Minibinder variants against a Sphingomonas dipeptidyl-peptidase SH3 domain protein

The target was a bacterial dipeptidyl-peptidase SH3 domain-containing protein from Sphingomonas.

Target sequence: MIPTGGRPSGSSPTPIAEAPAGGFPLAGPSTHPDPRTHAYRQDLADIALAGTVIASHYAEPLQCHVARAAALKAGPSAESETLAELEPGASIRILDRSRGWVWGYAGGLVGYVSAAAVGA

Starting binder sequence: QSKAERIVEAQAQLISRIMAAGDYSLEEAEMLKGYLETYLSRARREGFSKKLISRLENLHKEVLERIERLRAAQ

Here is the predicted structure of the unmutated complex.
């Protein structure tokens, strides 16, 4: 089944990561996967999305866990929207670690977690 | 075949579908050109298959021709 549901307000890909400078929102001529639940941005995407979205690089998510309570944030900033609260031991799958943040999946959502809260 | 090569193959397939659809602007064509040049440089440097390199070269030529047409139409 192909997801055809409505897009949440503000669901279009937005440049959240600081490393990749802004660019054009080119993700392909068809439907765009929901960026709240599918990890992609202009510079980096989940390898599972290769062939679906265009990015400069692709990475396989690395299984990790939260070592202490932390927030899943919409951007790489303590000031950004909190998407979820993560308890110690919660599973996360990361694609990138940069500038004090990790980026990837937690609780079925895509976002940023303070690198200080991630185990090992 | 390495993971890097499989990724570039998947990206070439996606770009091929985008270009076949034909509904892309000059700005989008410039972005596709940049991605193709990045992939082609990597493919040559890392010795990916001749088939993949040739596919990337053909896509690159096509996007350059499209850019010329789009610029001429402005």
């Amino acid at each position: 089944m192909i997801p055809t549901g409505g897009r949440p307000s503000g669901s279009s890909p937005t440049p959240i990561a600081e490393a990749p400078a802004g660019g054009f929102p080119l993700a392909g001529p068809s439907t765009h996967p929901d960026p709240r639940t599918h990890a992609y941005r202009q510079d980096l995407a989940d390898i599972a999305l290769a062939g679906t979205v265009i990015a400069s690089h692709y990475a396989e998510p690395l299984q990790c866990h939260v070592a202490r309570a932390a927030a899943l944030k919409a951007g790489p900033s303590a000031e950004s929207e909190t998407l979820a609260e993560l308890e110690p031991g919660a599973s996360i799958r990361i694609l990138d670690r940069s500038r004090g943040w990790v980026w990837g999946y937690a609780g079925g959502l895509v976002g940023y977690v303070s690198a200080a809260a991630v185990g090992a | 075949q390495s993971k890097a090569e499989r990724i570039v193959e998947a990206q070439a397939q996606l770009i091929s579908r985008i270009m076949a659809a034909g509904d892309y602007s000059l700005e989008e064509a410039e972005m596709l050109k940049g991605y193709l040049e990045t992939y082609l440089s990597r493919a040559r440097r890392e010795g990916f298959s001749k088939k993949l390199i040739s596919r990337l070269e053909n896509l690159h030529k096509e996007v350059l021709e499209r850019i010329e047409r789009l610029r001429a139409a402005q």

All structures and effects on binding were predicted by computer, and none was measured.

1. The swap p.Ile7Met, in the binder's first helix, ranked level with the starting design and was not kept. Neither the branched isoleucine nor the longer, more flexible methionine gave a reliable placement on the target, so there were no contacts to compare.

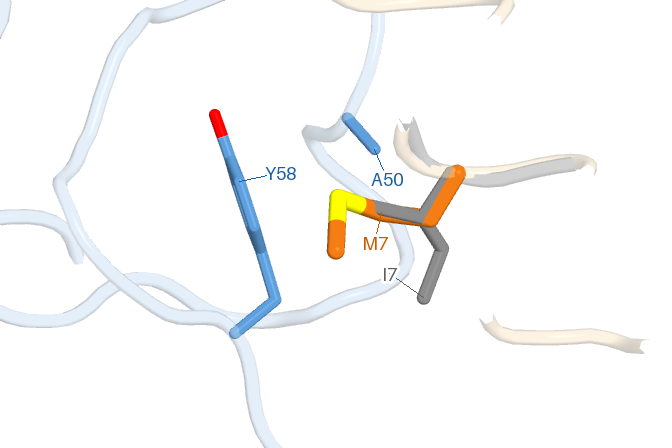
The p.Ile7Met swap, with the old side chain in gray, the new one in orange, and target Ala50 and Tyr58 in blue. Here and below, any dashes link polar atoms that lie close in one sampled model; the text counts only contacts that most of the models share.

2. With p.Arg17Tyr, further along helix 1, the rank was essentially unchanged, and Arg17 stayed. Trading a positive charge for an aromatic ring left the binder's position on the target uncertain.

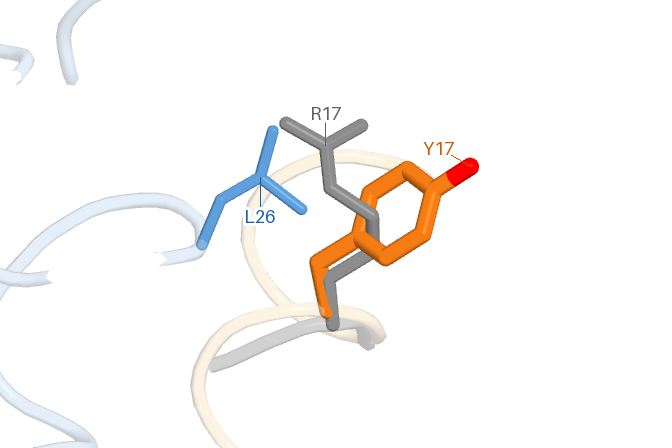
The p.Arg17Tyr swap beside target Leu26, with the old binder overlaid on the new pose.

3. The helix 1 variant p.Leu14Trp ranked lower than the starting design and was dropped. Tryptophan may have been too bulky for this position, but neither version docked convincingly enough to show a cause.

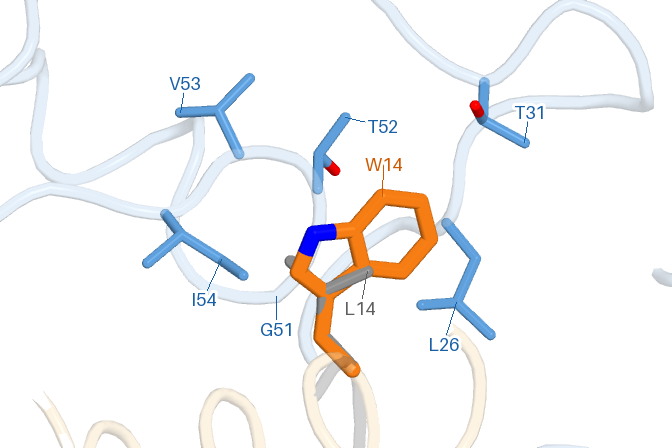
The p.Leu14Trp swap with target Leu26, Thr31 and Gly51 through Ile54.

4. Back at position 7, p.Ile7Val ranked higher and became the best design so far. The binder now took up a defined position, with Val7 against target Ile47, Ala50 and Tyr58. Valine is branched like isoleucine but one carbon smaller. Since methionine had not helped, this hydrophobic patch probably suited a compact side chain.

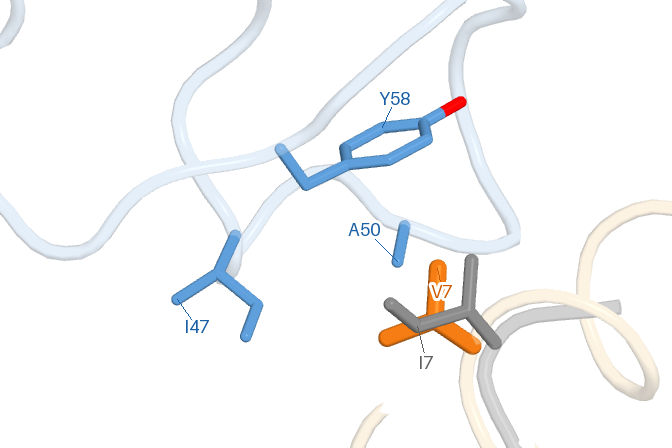
The p.Ile7Val swap with target Ile47, Ala50 and Tyr58.

5. In helix 2, p.Glu28Phe ranked about the same as the Val7 design and was set aside. Glu28 had rested against target Phe24, whereas the phenylalanine met target Ala27 in a shifted pose. The ring apparently exchanged one contact for another with no net benefit.

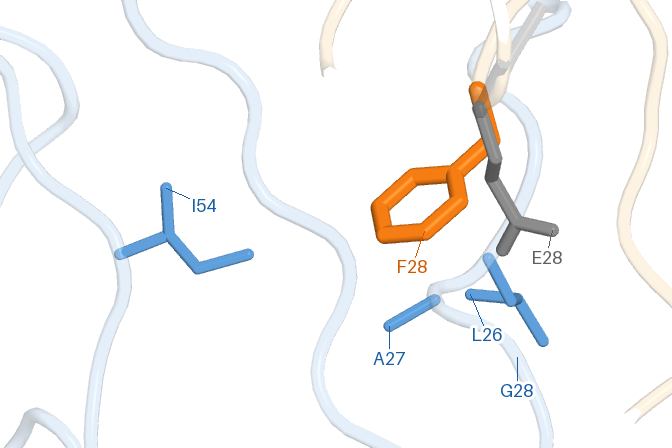
The p.Glu28Phe swap with target Leu26, Ala27, Gly28 and Ile54.

6. The helix 1 swap p.Ala12Val ranked better and was carried forward with Val7. Neither alanine nor valine made a consistent contact with the target, so the interface did not explain the gain. The larger side chain may have improved packing within the binder.

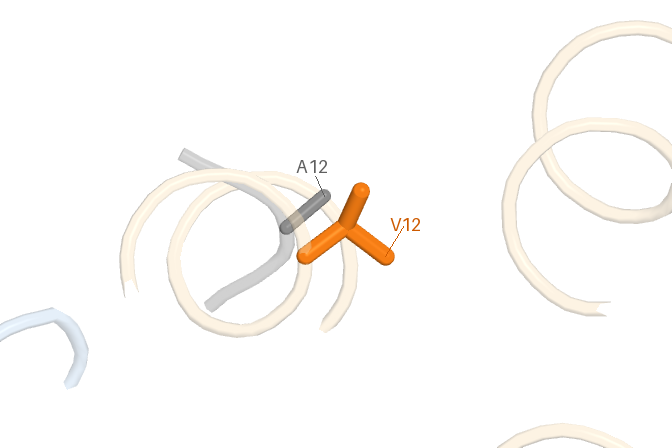
The p.Ala12Val swap, with no target residue near enough to draw.

7. The variant p.Gly34Pro, in helix 2, ranked higher and became the best design so far. Position 34 had no lasting target contact before or after, but binder Ala10 now lay against target Ala50. Proline usually disrupts a helix; here its rigid backbone may have adjusted how the helices met the target.

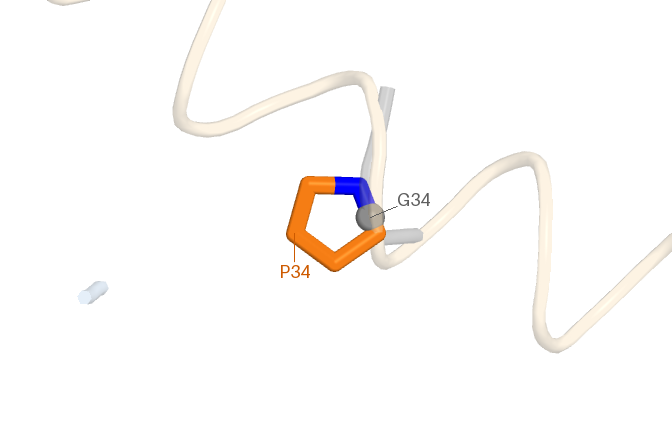
The p.Gly34Pro swap, with the old binder overlaid on the new pose and no target residue in range.

8. Combining one swap in helix 1 with two in helix 2, p.Val8Ile/p.Thr38Ile/p.Leu40Ile ranked better, and all three were kept. Thr38 had only grazed target Ser56 and His57, while the larger, nonpolar Ile38 settled against Ser56. Positions 8 and 40 remained without consistent target contacts. Elsewhere, binder Tyr35 gained contact with target Phe24, and binder Arg42 lost its hydrogen bond to target His57. Closer packing may have outweighed that loss, but this variant could not assign credit to any one swap.

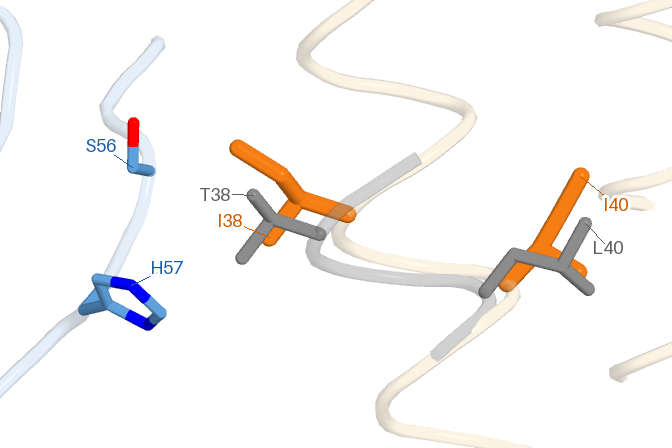
The p.Thr38Ile/p.Leu40Ile swaps with target Ser56 and His57.

9. The helix 2 swap p.Tyr39Phe ranked far lower than the best design so far and was rejected. Tyr39 had formed a hydrogen bond to the backbone of target Ala55; phenylalanine, lacking the hydroxyl, only brushed Ala55 and Ser56. Binder Glu28 also lost its packing and backbone hydrogen bond with target Ala27, and binder Tyr35 lost contact with target Phe24. These wider losses suggested that the hydroxyl helped hold the whole helix in place.

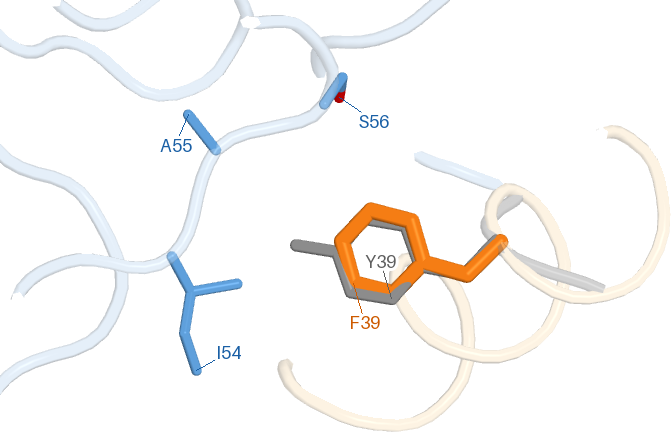
The p.Tyr39Phe swap with target Ile54, Ala55 and Ser56.

10. The variant p.Ile38Ser ranked worse, so Ile38 stayed. The small, polar serine made only marginal contact with target Ser56, where isoleucine had fitted closely. Binder Glu28 lost its hold on target Ala27, while binder Arg17 gained a hydrogen bond to the backbone of target Gly51. Together with threonine's similarly faint contact, this suggested that position 38 benefited from nonpolar bulk.

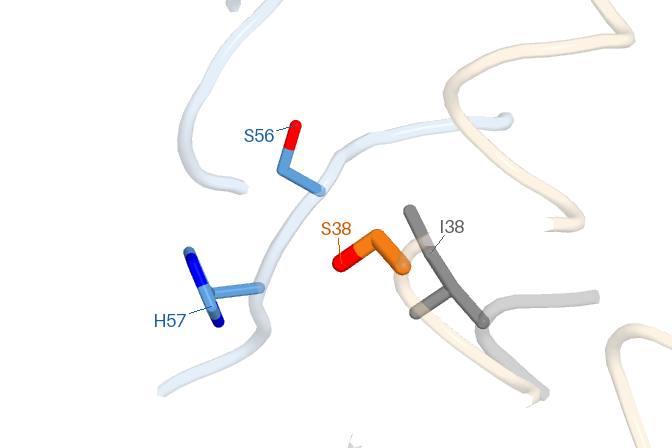
The p.Ile38Ser swap with target Ser56 and His57.

11. Also in helix 2, p.Leu32Phe ranked lower and was discarded. Leu32 had sat against target Phe24, but the phenylalanine met target Leu26 and Ile54 instead. Both side chains are hydrophobic, so the difference probably lay in shape, with leucine the better fit beside Phe24.

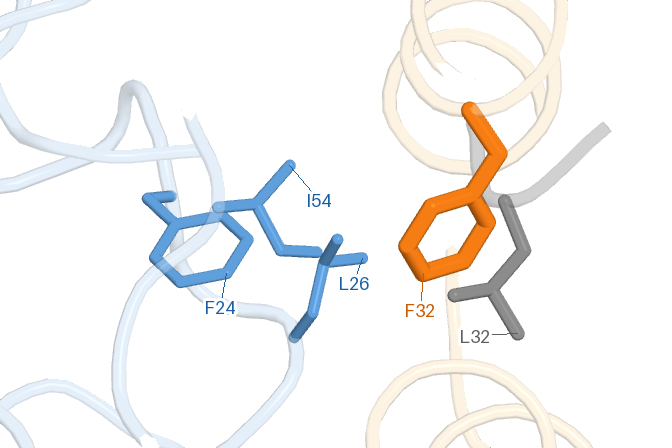
The p.Leu32Phe swap with target Phe24, Leu26 and Ile54.

12. The rank held steady with p.Tyr35Phe, which was not adopted. This helix 2 ring still lay among target Phe24, Ile54, Ala55 and Ser56, and a packing contact with target Gln42 replaced the hydrogen bond to its backbone. In contrast to position 39, the hydroxyl appeared dispensable here.

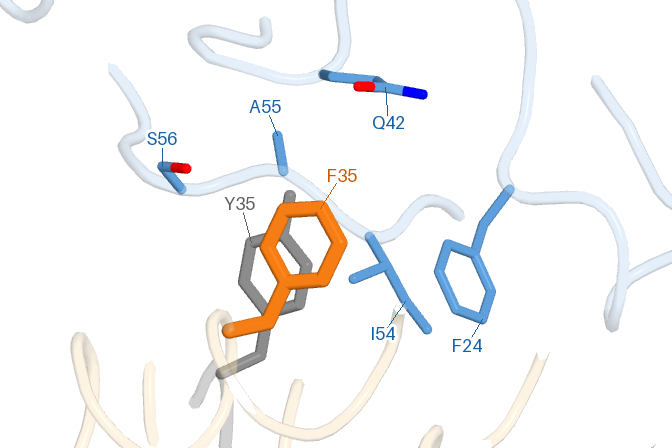
The p.Tyr35Phe swap with target Phe24, Gln42 and Ile54 through Ser56.

13. The helix 2 variant p.Met31Glu ranked alongside the best design so far without replacing it. Methionine had covered target Phe24 and Pro25, whereas the charged glutamate only skimmed target Thr4, Gly23, Phe24 and Gln42. Binder Glu28 lost its contacts with target Ala27, and binder Tyr35 its hydrogen bond to target Gln42. The contacts did not explain why the rank survived these losses.

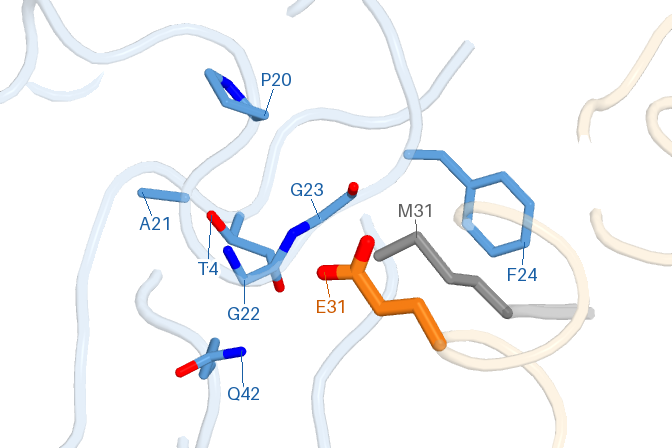
The p.Met31Glu swap with target Thr4, Pro20 through Phe24, and Gln42.

14. In helix 1, p.Gln11Glu ranked worse, and Gln11 was retained. Glutamine had formed hydrogen bonds to target Tyr58 and the backbone of target Gly51 and Val53, while also lying against Tyr58. Glutamate kept all of this except the Val53 bond. The two are nearly the same shape, so the likely cost was losing the amide's hydrogen-bond donor or placing a charge against the target loop.

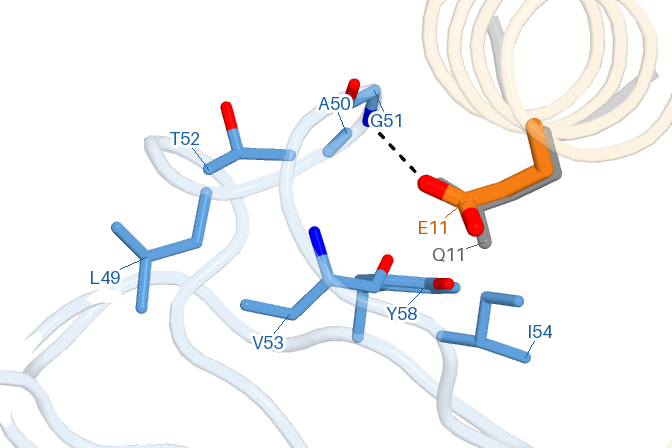
The p.Gln11Glu swap with target Leu49 through Ile54 and Tyr58.

15. The swap p.Met31Gln made no real difference to the rank, and Met31 remained. Glutamine preserved the contacts with target Phe24 and Pro25, although binder Glu28 no longer rested against target Ala27. A polar side chain of similar length seemed to serve as well as methionine.

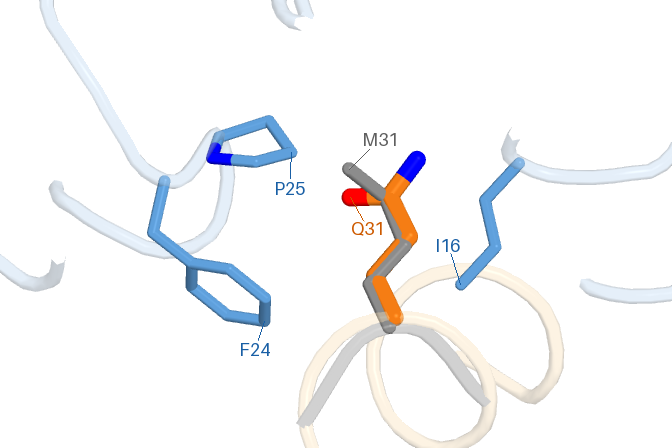
The p.Met31Gln swap with target Ile16, Phe24 and Pro25.

16. With p.Gln13Glu in helix 1, the design ranked about the same, and the swap was left out. Neither residue engaged the target consistently, which may explain why the charge was tolerated here but not at position 11. Binder Glu28 again lost its packing with target Ala27.

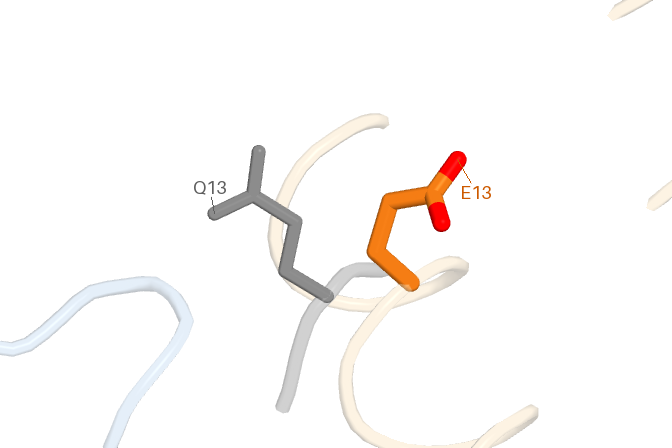
The p.Gln13Glu swap, with no target residue close enough to show.

17. The variant p.Tyr24His, in the loop between helices 1 and 2, ranked on a par with the best design so far and was not taken up. Tyr24 had only just reached target Ala27, and the smaller histidine made no persistent contact. Binder Glu28 lost both its packing and its hydrogen bond with Ala27, suggesting that this part of the interface contributed little.

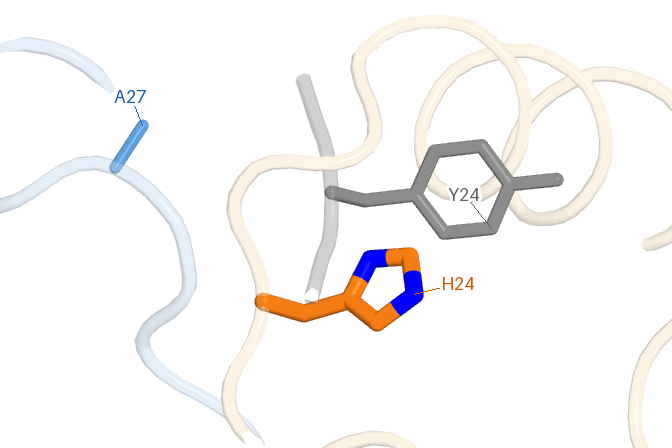
The p.Tyr24His swap beside target Ala27.

The best design overall was variant 8, carrying p.Ile7Val/p.Val8Ile/p.Ala12Val/p.Gly34Pro/p.Thr38Ile/p.Leu40Ile. It ranked far higher than the starting design, and its interface was predicted with confidence.

Final binder sequence: QSKAERVIEAQVQLISRIMAAGDYSLEEAEMLKPYLEIYISRARREGFSKKLISRLENLHKEVLERIERLRAAQ

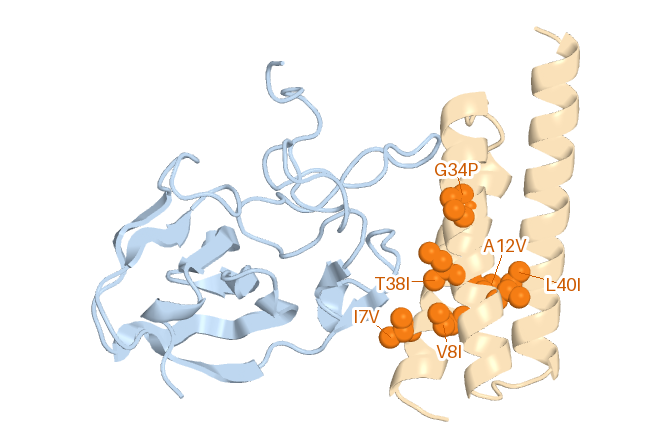
The final complex, with the target in pale blue, the binder in pale orange and side chains that differ from the start as orange spheres.

The predictions favored two helices presenting closely fitted nonpolar side chains, with hydrogen bonds to the backbone of the target's loops. On helix 1, that meant a compact valine at position 7 against target Ile47, Ala50 and Tyr58, and a neutral amide at position 11 for target Gly51, Val53 and Tyr58. Binder Leu14 lay along target Gly51 through Ile54. Binder Lys3 formed a salt bridge with target Glu60, and binder Ala10 and Ile18 met target Ala50 and Leu26 respectively, though these three were never varied.

On helix 2, the predictions favored tyrosine at position 39 above all, with its hydroxyl reaching the backbone of target Ala55. They also favored leucine at 32 against target Phe24 and isoleucine at 38 against target Ser56, and accepted either tyrosine or phenylalanine at 35. Binder Val12 and Pro34 improved the rank without consistent target contacts, while positions 13, 24, 28 and 31 tolerated the swaps tried. The changes to avoid, by these predictions, were removing the hydroxyl at 39, putting glutamate at 11, shrinking 38 to serine, and replacing Leu14 or Leu32 with a bulkier aromatic residue.